# Antibody design against a HicB-like antitoxin

The target is a HicB-like antitoxin domain-containing protein, with its residues written here without a prefix: MPHYLIEIFWSDEDDGYIATVPDLPGCSAWGKTQTEAAREIEPAMTAWIDACRKSGDPIPNPSTQARQAA

The starting antibody Fv, numbered sequentially along its heavy (H:) and light (L:) chains, is: VH: QVQLQQPGAELVKPGASVKVSCKASGYVVIYGSFYWVKQRPGQGLEWIGRISTLRDKTNYNQKFKGKATLTVDKSSSTAYMQLSSLTSEDSAVYYCAISAWYGPIEKEYWGQGTSVTVSS VL: DIVMTQSQKFMSTSVGDRVSVTCKASQNIGNKLAWYQQKPGQSPKALIYSASNRYSGVPDRFTGSGSGTDFTLTISNVQSEDLAEYFCQQTYGKTRTFGAGTKLELK

The predicted pose of the binder on its target:
């Protein structure tokens, strides 16, 4: 598993935390807590990459870096 | 890329029920929400509800509580909307849509719609 | 329930004009407002999220503005392909609500 950046943020609509992987478009997970969202993104990344392998698409390299202070 | 497949048309009798499918491909839908929208001929858009596959939770427009029931089959990446006790008021095009996250940006993908006709 | 009001059902315009479609929420919804375009026989297409942010592929002649209760979609330099119906949608609560729509017609 490549070392991807994971972002976690609150969603009012989903009443919980969304974890996303910027370098894996469409890869996301939900958790009631930040810890839960971080746990759920791991199998989501595995499933996303498996879908790439089945379709023959290249697996993206990690290229997104953590943002500097705003 | 996400694609949503809906049946083109459903012809049903008054008082019956119909179950409209919405199959997602090109993306694993267990990480998103399906939305359903009604549009009667020549009318505007009515938001019916959503089902969150990750949270196993639904939210309905009050108008459609008791009329619409939303479910999802995660193994087939297919959302369903069941309409009960059909009347001519239920004759409409029904759209499904899905939201997906591209990093911090949410994107929406729409089906082509299912024309439900309730024939007396 | 949050009611979204588009007071104009129809608006007439000409190619090259600037037109503004308005939408009013029944309560303060912050910036939680989306705009949709629908052409005859087609599915709706999302244009704007969070009141002012364009989705990818939406021409920059489409501009969303407003916050709180009063929102505007402005189309500058109207093109013939912009003649469609426009819906606002509140995205504030756990449910969403569309406005009744505004049809943009050629003079």
């Amino acid at each position: 598993m490549p070392h991807y950046l994971i972002e976690i943020f609150w969603s009012d609509e989903d009443d919980g935390y969304i974890a996303t992987v910027p370098d894996l478009p469409g890869c996301s997970a939900w958790g009631k807590t930040q810890t839960e969202a971080a746990r759920e993104i791991e199998p989501a990344m595995t499933a996303w990459i498996d879908a790439c392998r089945k379709s023959g698409d290249p697996i993206p390299n990690p290229s997104t870096q953590a943002r500097q202070a705003a | 890329q996400v694609q949503l497949q809906q049946p083109g048309a459903e012809l049903v009798k008054p008082g019956a029920s119909v179950k409209v499918s919405c199959k997602a491909s090109g993306y694993v839908v267990i990480y998103g929400s399906f939305y359903w929208v009604k549009q009667r001929p020549g009318q505007g858009l009515e938001w019916i509800g959503r089902i969150s596959t990750l949270r196993d939770k639904t939210n309905y427009n009050q108008k459609f509580k008791g009329k619409a029931t939303l479910t999802v089959d995660k193994s087939s990446s297919t959302a369903y909307m069941q309409l009960s006790s059909l009347t001519s008021e239920d004759s409409a095009v029904y759209y499904c849509a899905i939201s997906a996250w591209y990093g911090p940006i949410e994107k929406e993908y729409w089906g082509q719609g299912t024309s439900v006709t309730v024939s007396s | 329930d949050i009611v979204m009001t588009q007071s104009q059902k129809f608006m007439s315009t000409s190619v090259g004009d600037r037109v503004s479609v308005t939408c009013k929420a029944s309560q303060n919804i912050g910036n939680k407002l989306a705009w949709y375009q629908q052409k005859p026989g087609q599915s709706p297409k999302a244009l704007i999220y969070s009141a002012s942010n364009r989705y990818s592929g939406v021409p920059d002649r489409f501009t969303g503005s407003g916050s709180g209760t009063d929102f505007t979609l402005t189309i500058s330099n109207v093109q013939s392909e912009d003649l469609a119906e426009y819906f606002c949608q509140q995205t504030y609560g756990k449910t969403r609500t569309f406005g009744a729509g505004t049809k943009l017609e050629l003079k």

Every structure and effect described here comes from computer prediction, and none has been measured.

1. The first template, or best design so far, is the starting antibody. The swaps are H:Gly32→Phe, where glycine has no stable target contact, and H:Tyr35→His, where tyrosine lies against Glu13 and hydrogen-bonds to it. Is predicted binding lost? No, it's gained, and this design becomes the template. H:His35 only grazes Glu13 and H:Phe32 makes no lasting contact, so the contacts don't explain the gain.

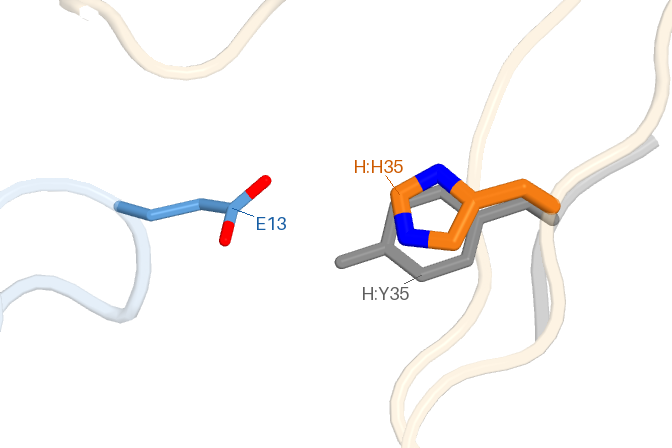
H:Tyr35→His is shown beside Glu13, with the old side chain gray, the new one orange and the target blue. Here and below, any dashes link polar atoms that lie close in one sampled model; the text goes by what most predictions agree on, which may be fewer bonds.

2. This design combines H:Val28→Asn, H:Arg50→Lys and H:Trp101→Glu. The valine touches Trp48 and Ala51. The arginine forms salt bridges with Glu13 and Asp14 and hydrogen-bonds to the Glu13 backbone. The tryptophan rests on Phe9, Ile18 and Thr20, with a backbone bond to Gly26. Does the design retain, exceed or fall short of the template's predicted binding? It falls short. The antibody shifts, H:Asn28 keeps only Trp48, and H:Lys50 bridges only to Glu13. H:Glu101 sits near Glu13 and Asp14, so charge repulsion and lost hydrophobic contact may both contribute.

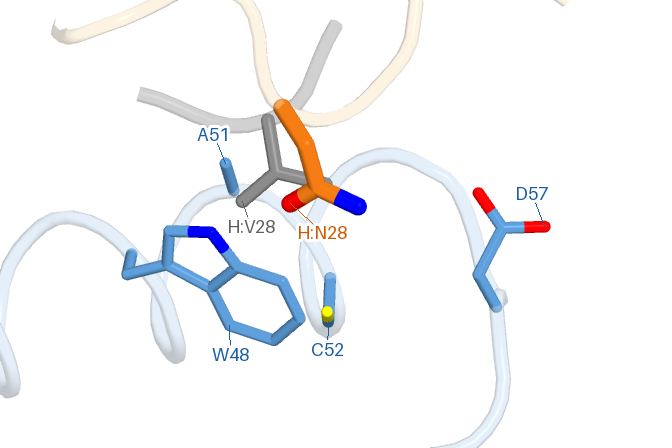
H:Val28→Asn is drawn with Trp48, Ala51, Cys52 and Asp57.

3. The swaps are H:Arg55→Lys, H:Tyr102→Phe and L:Lys94→Leu. In the template, the arginine touches Trp30 and bonds to the Asp14 backbone, the tyrosine lies against Pro25 and Gly26, and the lysine pairs with Asp15. Is this bad news for predicted binding? Yes, it's bad news, and the template stays. The design cannot be placed reliably on the target, so its contacts offer no explanation and no single swap can be blamed.

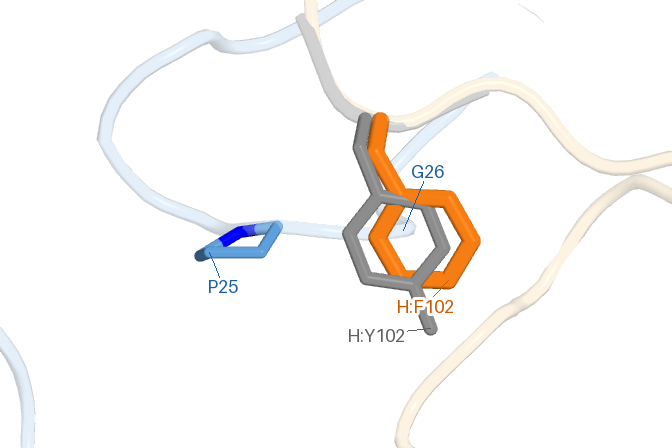
H:Tyr102→Phe appears beside Pro25 and Gly26.

4. Here H:Ile30→Gly replaces a side chain that just brushes Gly26, and L:Thr91→Lys replaces one with no stable contact. Does predicted affinity improve? Yes, it improves, and both swaps enter the template. H:Gly30 only skims Ser28 and Ala44, and L:Lys91 makes no lasting contact. Nearby, H:Val28 leaves Trp48 and Ala51 and H:Tyr31 loses a contact with Ser28, while H:Tyr27 settles against Ala51 and Cys52 and hydrogen-bonds to Asp57. Glycine's flexibility may let this loop, CDR-H1, reseat itself, though neither swap is tested alone.

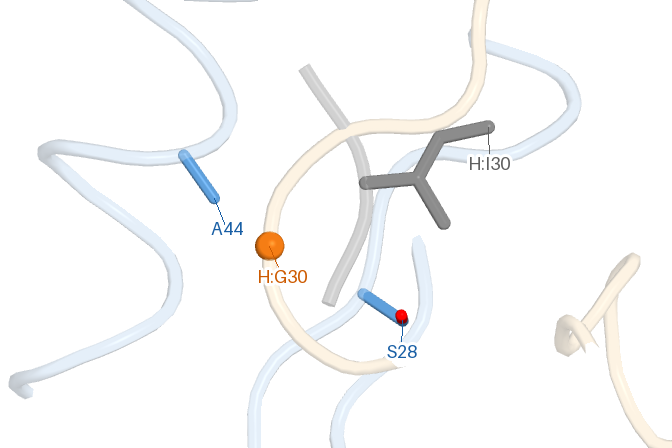
H:Ile30→Gly is shown near Ser28 and Ala44, with the old binder overlaid on the new pose.

5. This design pairs H:Val28→Asn with H:Trp101→Phe. The valine now only grazes Gly26, and the tryptophan touches Phe9 and Ile18. Is binding lost in the prediction? Yes, it declines sharply, and the template stands. H:Asn28 brushes Pro22, and H:Phe101 keeps only Phe9. The antibody shifts, adding a salt bridge from H:Arg50 to Glu13 but pulling H:Tyr27 off Trp48, Ala51 and Cys52. Losing that hydrophobic contact is a plausible cause.

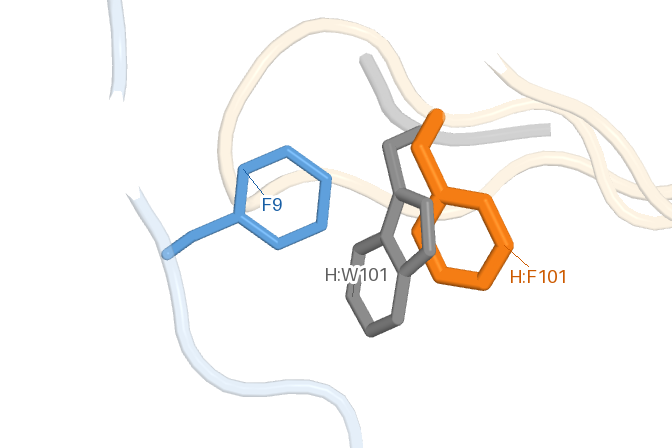
H:Trp101→Phe is drawn beside Phe9, with the old binder superimposed on the new pose.

6. The swaps are H:Tyr31→Thr, H:Lys57→Arg and L:Lys94→Met. The tyrosine hydrogen-bonds to Asp14, lies across Ile18, Ala29 and Trp30, and bonds to Ser28 through its backbone. H:Lys57 has no stable contact, and L:Lys94 touches Asp15. Is the template's predicted binding retained, exceeded or missed? It is missed, so nothing carries forward. H:Arg57 bonds to the Glu13 backbone and L:Met94 meets Asp12 and Glu13, but H:Thr31 holds only Ile18 and Ser28. The lost reach of the tyrosine may outweigh the additions.

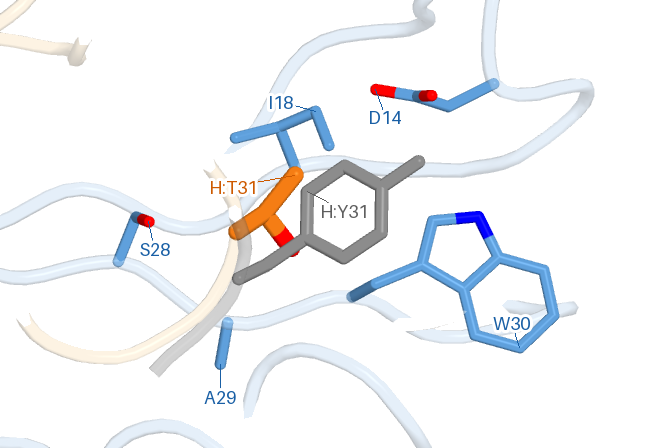
H:Tyr31→Thr is shown among Asp14, Ile18, Ser28, Ala29 and Trp30.

7. Now H:Val28→Asn is made alone, replacing the valine that skims Gly26. Is that bad news for modelled binding? Yes, it is, and the valine stays. H:Asn28 makes no stable contact. H:Arg50 gains a contact with Glu13, but H:Tyr27 loses Ala51, and H:Val29 loses Ala44 and its backbone bond to Ser28. Valine favors an extended backbone, so it may hold its neighbors in position in a way asparagine does not.

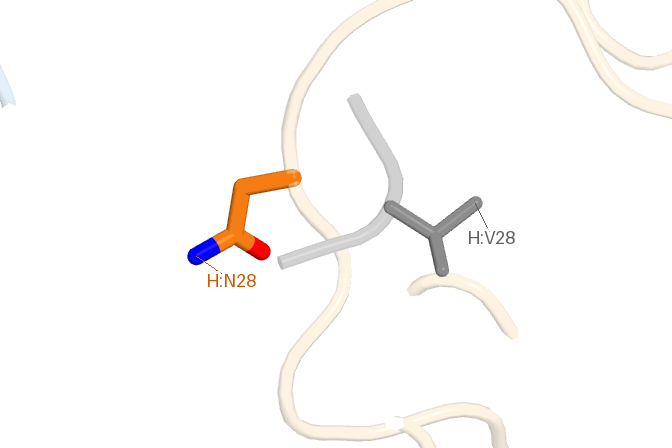
H:Val28→Asn is shown with the old binder laid over the new pose and no target residue close enough to draw.

8. This design carries H:Val29→Arg and L:Arg96→Tyr. The valine nestles against Ala44, Ala47 and Trp48 while its backbone bonds to Gly26 and Ser28. The arginine forms a salt bridge with Glu13. Do these swaps improve predicted affinity? No, it drops steeply, and both are discarded. No dependable pose emerges. A long, charged side chain probably fits the hydrophobic site poorly, and tyrosine cannot replace the salt bridge, but the two effects can't be separated.

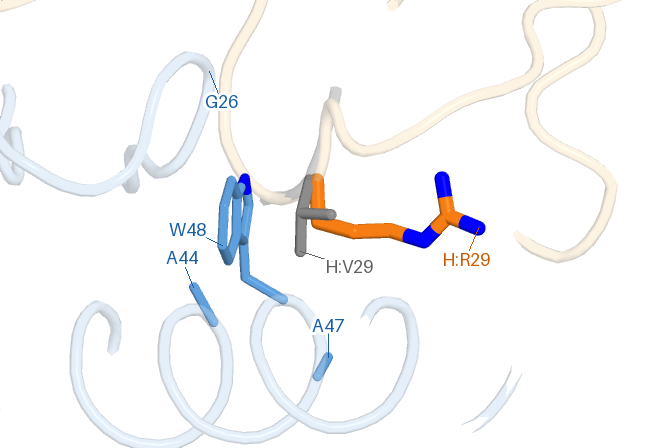
H:Val29→Arg is drawn with Gly26, Ala44, Ala47 and Trp48.

9. The swaps are H:Leu54→Lys, H:Arg55→Lys and H:Trp101→Phe. Neither CDR-H2 residue, 54 or 55, has a stable contact in this template, and the tryptophan touches Phe9 and Ile18. Is predicted binding lost? No, it's gained, and all three swaps join the template. H:Lys54 lies against Trp30 and forms a salt bridge with Glu40, while H:Lys55 stays out of contact. H:Phe101 touches Phe9, Asp14 and Ile18, and H:Arg50 loses its bond to the Glu13 backbone. The new charge pair may help. Phenylalanine is evidently tolerated here, which suggests it is not the sole problem in design 5.

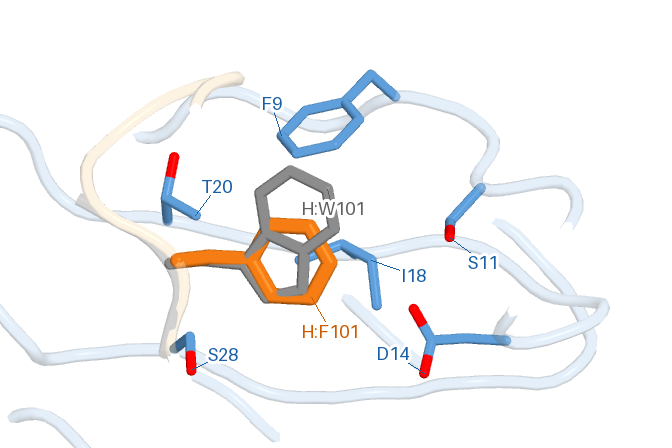
H:Trp101→Phe appears with Phe9, Ser11, Asp14, Ile18, Thr20 and Ser28.

10. The single swap H:Glu106→Lys reverses the charge of a CDR-H3 residue that sits close to Glu13 and Asp14. Does this design retain, exceed or fall short of the template's computed binding? It exceeds it and becomes the template. H:Lys106 lies against Glu13 and forms salt bridges with both acids. The likely reason is that repulsion between like charges gives way to attraction.

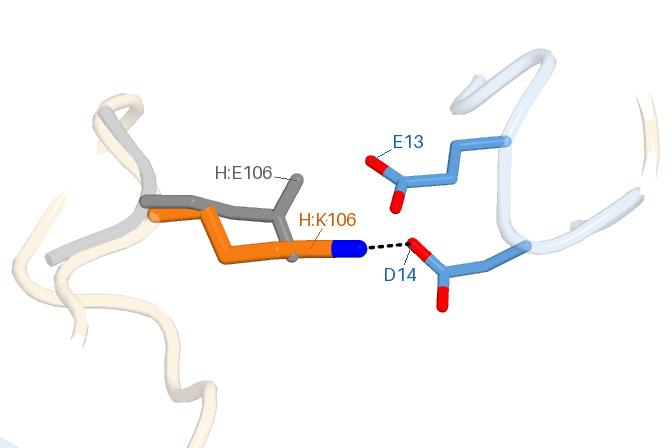
H:Glu106→Lys is shown beside Glu13 and Asp14.

11. This design combines H:Tyr31→His, H:Phe101→Leu and H:Tyr102→Glu. H:Tyr31 touches Asp14, Ile18 and the strand from Ser28 to Trp30. The phenylalanine meets Phe9, Asp14 and Ile18, and H:Tyr102 covers Pro25 and Gly26. Is this bad news for expected binding? Yes, very bad, and the template is kept. H:His31 preserves the tyrosine's contacts, but H:Leu101 moves to Thr20 and Gly26, and H:Glu102 keeps only Pro25. H:Arg50 gains a salt bridge, while H:Lys106 loses its bridges and H:Lys54 loses its own, which in this template is to Glu36. The contacts point toward the CDR-H3 swaps at 101 and 102, without clearing the histidine.

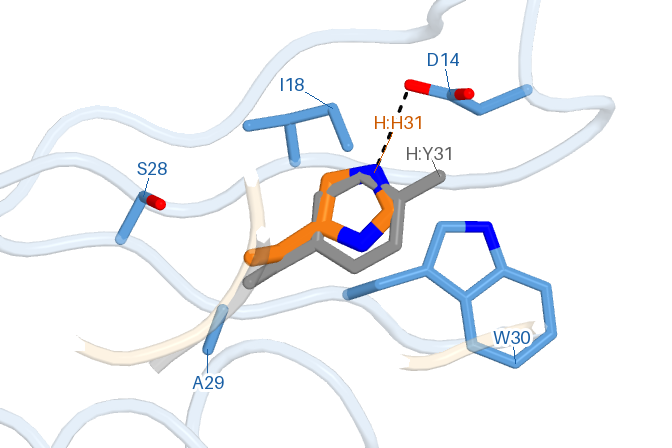
H:Tyr31→His is drawn among Asp14, Ile18, Ser28, Ala29 and Trp30.

12. Here L:Lys94→Phe replaces a lysine that only brushes Asp15. Does predicted affinity improve? No, it holds about steady, and the lysine stays. L:Phe94 rests against Asp14 and Asp15. An aromatic ring probably gains little from these charged side chains, and the lysine has little contact to lose.

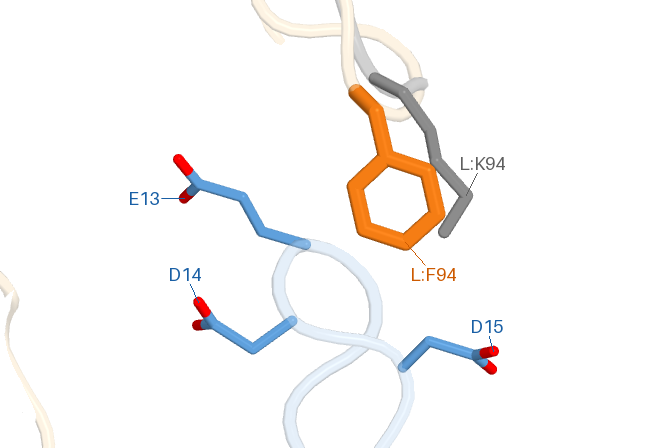
L:Lys94→Phe is shown near Glu13, Asp14 and Asp15.

13. The swap H:Tyr31→Asp replaces the ring that bonds to Asp14 and spans Ile18, Ala29 and Trp30. Is modelled binding lost? Yes, it declines heavily, so the template stands. H:Asp31 keeps Ala29, Trp30 and a backbone bond to Ser28 but reaches neither Asp14 nor Ile18, and H:Phe101 also loses Asp14. The side chain is probably too short, and its negative charge may add to the cost near an acidic patch.

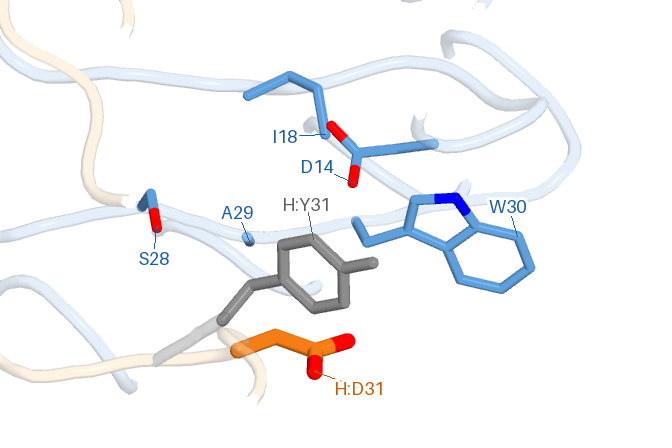
H:Tyr31→Asp appears with Asp14, Ile18, Ser28, Ala29 and Trp30.

14. This design pairs H:Tyr31→Ala, at the same site between Asp14 and Trp30, with H:Tyr102→Ile, where the ring lies on Pro25 and Gly26. Does it match, beat or trail the template's predicted binding? It trails far behind and is set aside. H:Ala31 holds Ser28 through Trp30 but loses Asp14 and Ile18, and H:Ile102 only grazes its partners. H:Tyr27 gains hydrogen bonds to Trp48 and Ser55, while H:Val29, H:Lys54 and H:Phe101 each lose contact with a partner. Removing both rings probably leaves too much surface uncovered.

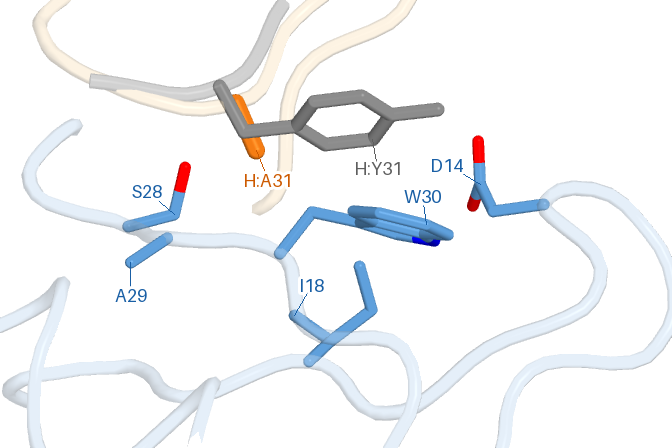
H:Tyr31→Ala is shown with Asp14, Ile18, Ser28, Ala29 and Trp30.

15. The swaps are H:Val28→Asn, at the valine skimming Gly26, and H:Lys54→Leu, at the lysine that touches Trp30 and pairs with Glu36. Are they bad news for predicted binding? Yes, very much so, and neither is kept. H:Leu54 retains Trp30 but cannot form the salt bridge. H:Asn28 has no stable contact, and H:Val29 loses Ala44 and its backbone bonds to Gly26 and Ser28. The loop disturbance echoes design 7, and the missing charge pair may deepen the loss.

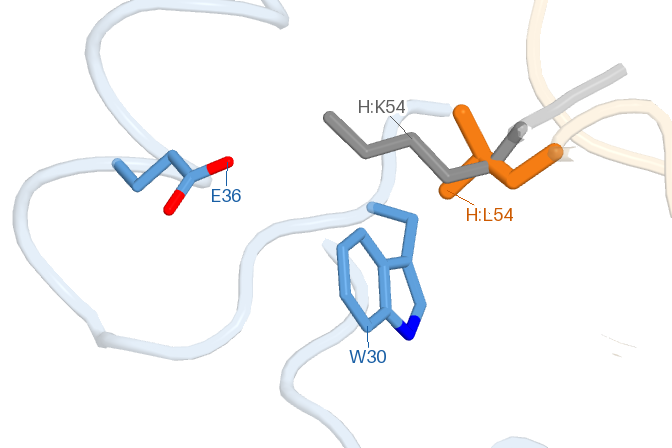
H:Lys54→Leu is drawn beside Trp30 and Glu36.

16. The swap H:Tyr31→Val puts a small hydrophobic side chain where tyrosine contacts Asp14, Ile18 and Ser28 through Trp30. Does computed affinity improve? No, it drops sharply, and the tyrosine stays. H:Val31 keeps Ala29, Trp30 and a bond to Ser28 but misses Asp14 and Ile18, and H:Lys54 loses its bridge to Glu36. Since uncharged valine also fares badly, lost reach and hydrogen bonding probably account for much of the result with aspartate too.

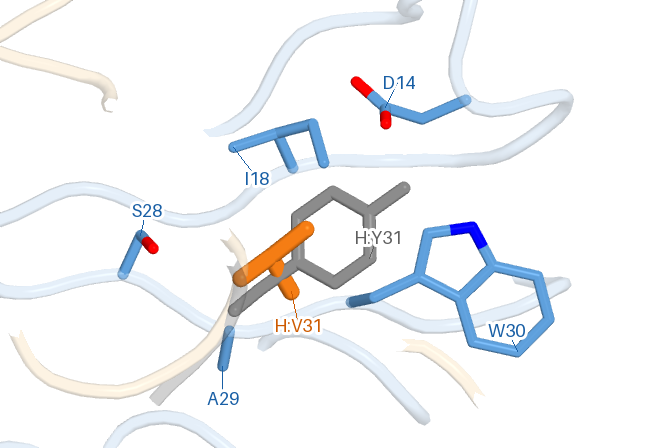
H:Tyr31→Val is shown among Asp14, Ile18, Ser28, Ala29 and Trp30.

Design 10 is the best overall, with a confidently modelled interface and predicted binding far better than the start. It carries H:Ile30→Gly, H:Gly32→Phe, H:Tyr35→His, H:Leu54→Lys, H:Arg55→Lys, H:Trp101→Phe, H:Glu106→Lys and L:Thr91→Lys.

Its sequence is: VH: QVQLQQPGAELVKPGASVKVSCKASGYVVGYFSFHWVKQRPGQGLEWIGRISTKKDKTNYNQKFKGKATLTVDKSSSTAYMQLSSLTSEDSAVYYCAISAFYGPIKKEYWGQGTSVTVSS VL: DIVMTQSQKFMSTSVGDRVSVTCKASQNIGNKLAWYQQKPGQSPKALIYSASNRYSGVPDRFTGSGSGTDFTLTISNVQSEDLAEYFCQQKYGKTRTFGAGTKLELK

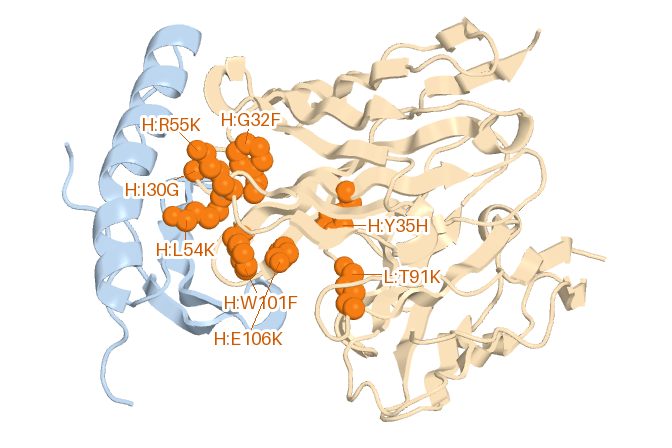
The whole final complex shows the target in pale blue, the binder in pale orange and the side chains that differ from the start as orange spheres.

The predictions favor a binder whose CDR-H1 backbone pairs with the target at Gly26 and Ser28. Along that loop, aromatic H:Tyr27 covers Trp48, Ala51 and Cys52 and bonds to Asp57, and compact, hydrophobic H:Val29 fits against Ala44, Ala47 and Trp48. H:Val28 appears to support both. Position H:31 favors a ring that can span Ile18 and Trp30 while hydrogen-bonding to Asp14, as tyrosine does. In CDR-H3, the favored design has aromatic side chains, with H:Phe101 on Phe9 and Ile18 and H:Tyr102 on Pro25 and Gly26.

The target's acids favor positive partners: H:Lys106, H:Arg50 and L:Arg96 at Glu13 and Asp14, and H:Lys54 beside Trp30 and Glu36. H:Lys57 adds bonds to the backbone of Asp14 and Asp15. Of these, only the benefit of H:Lys106 is shown in isolation. The predictions argue against negative charge near Glu13 and Asp14, short side chains at H:31 and asparagine at H:28. Less certainly, they also disfavor a bulky charged residue at H:29 and removing the CDR-H3 rings.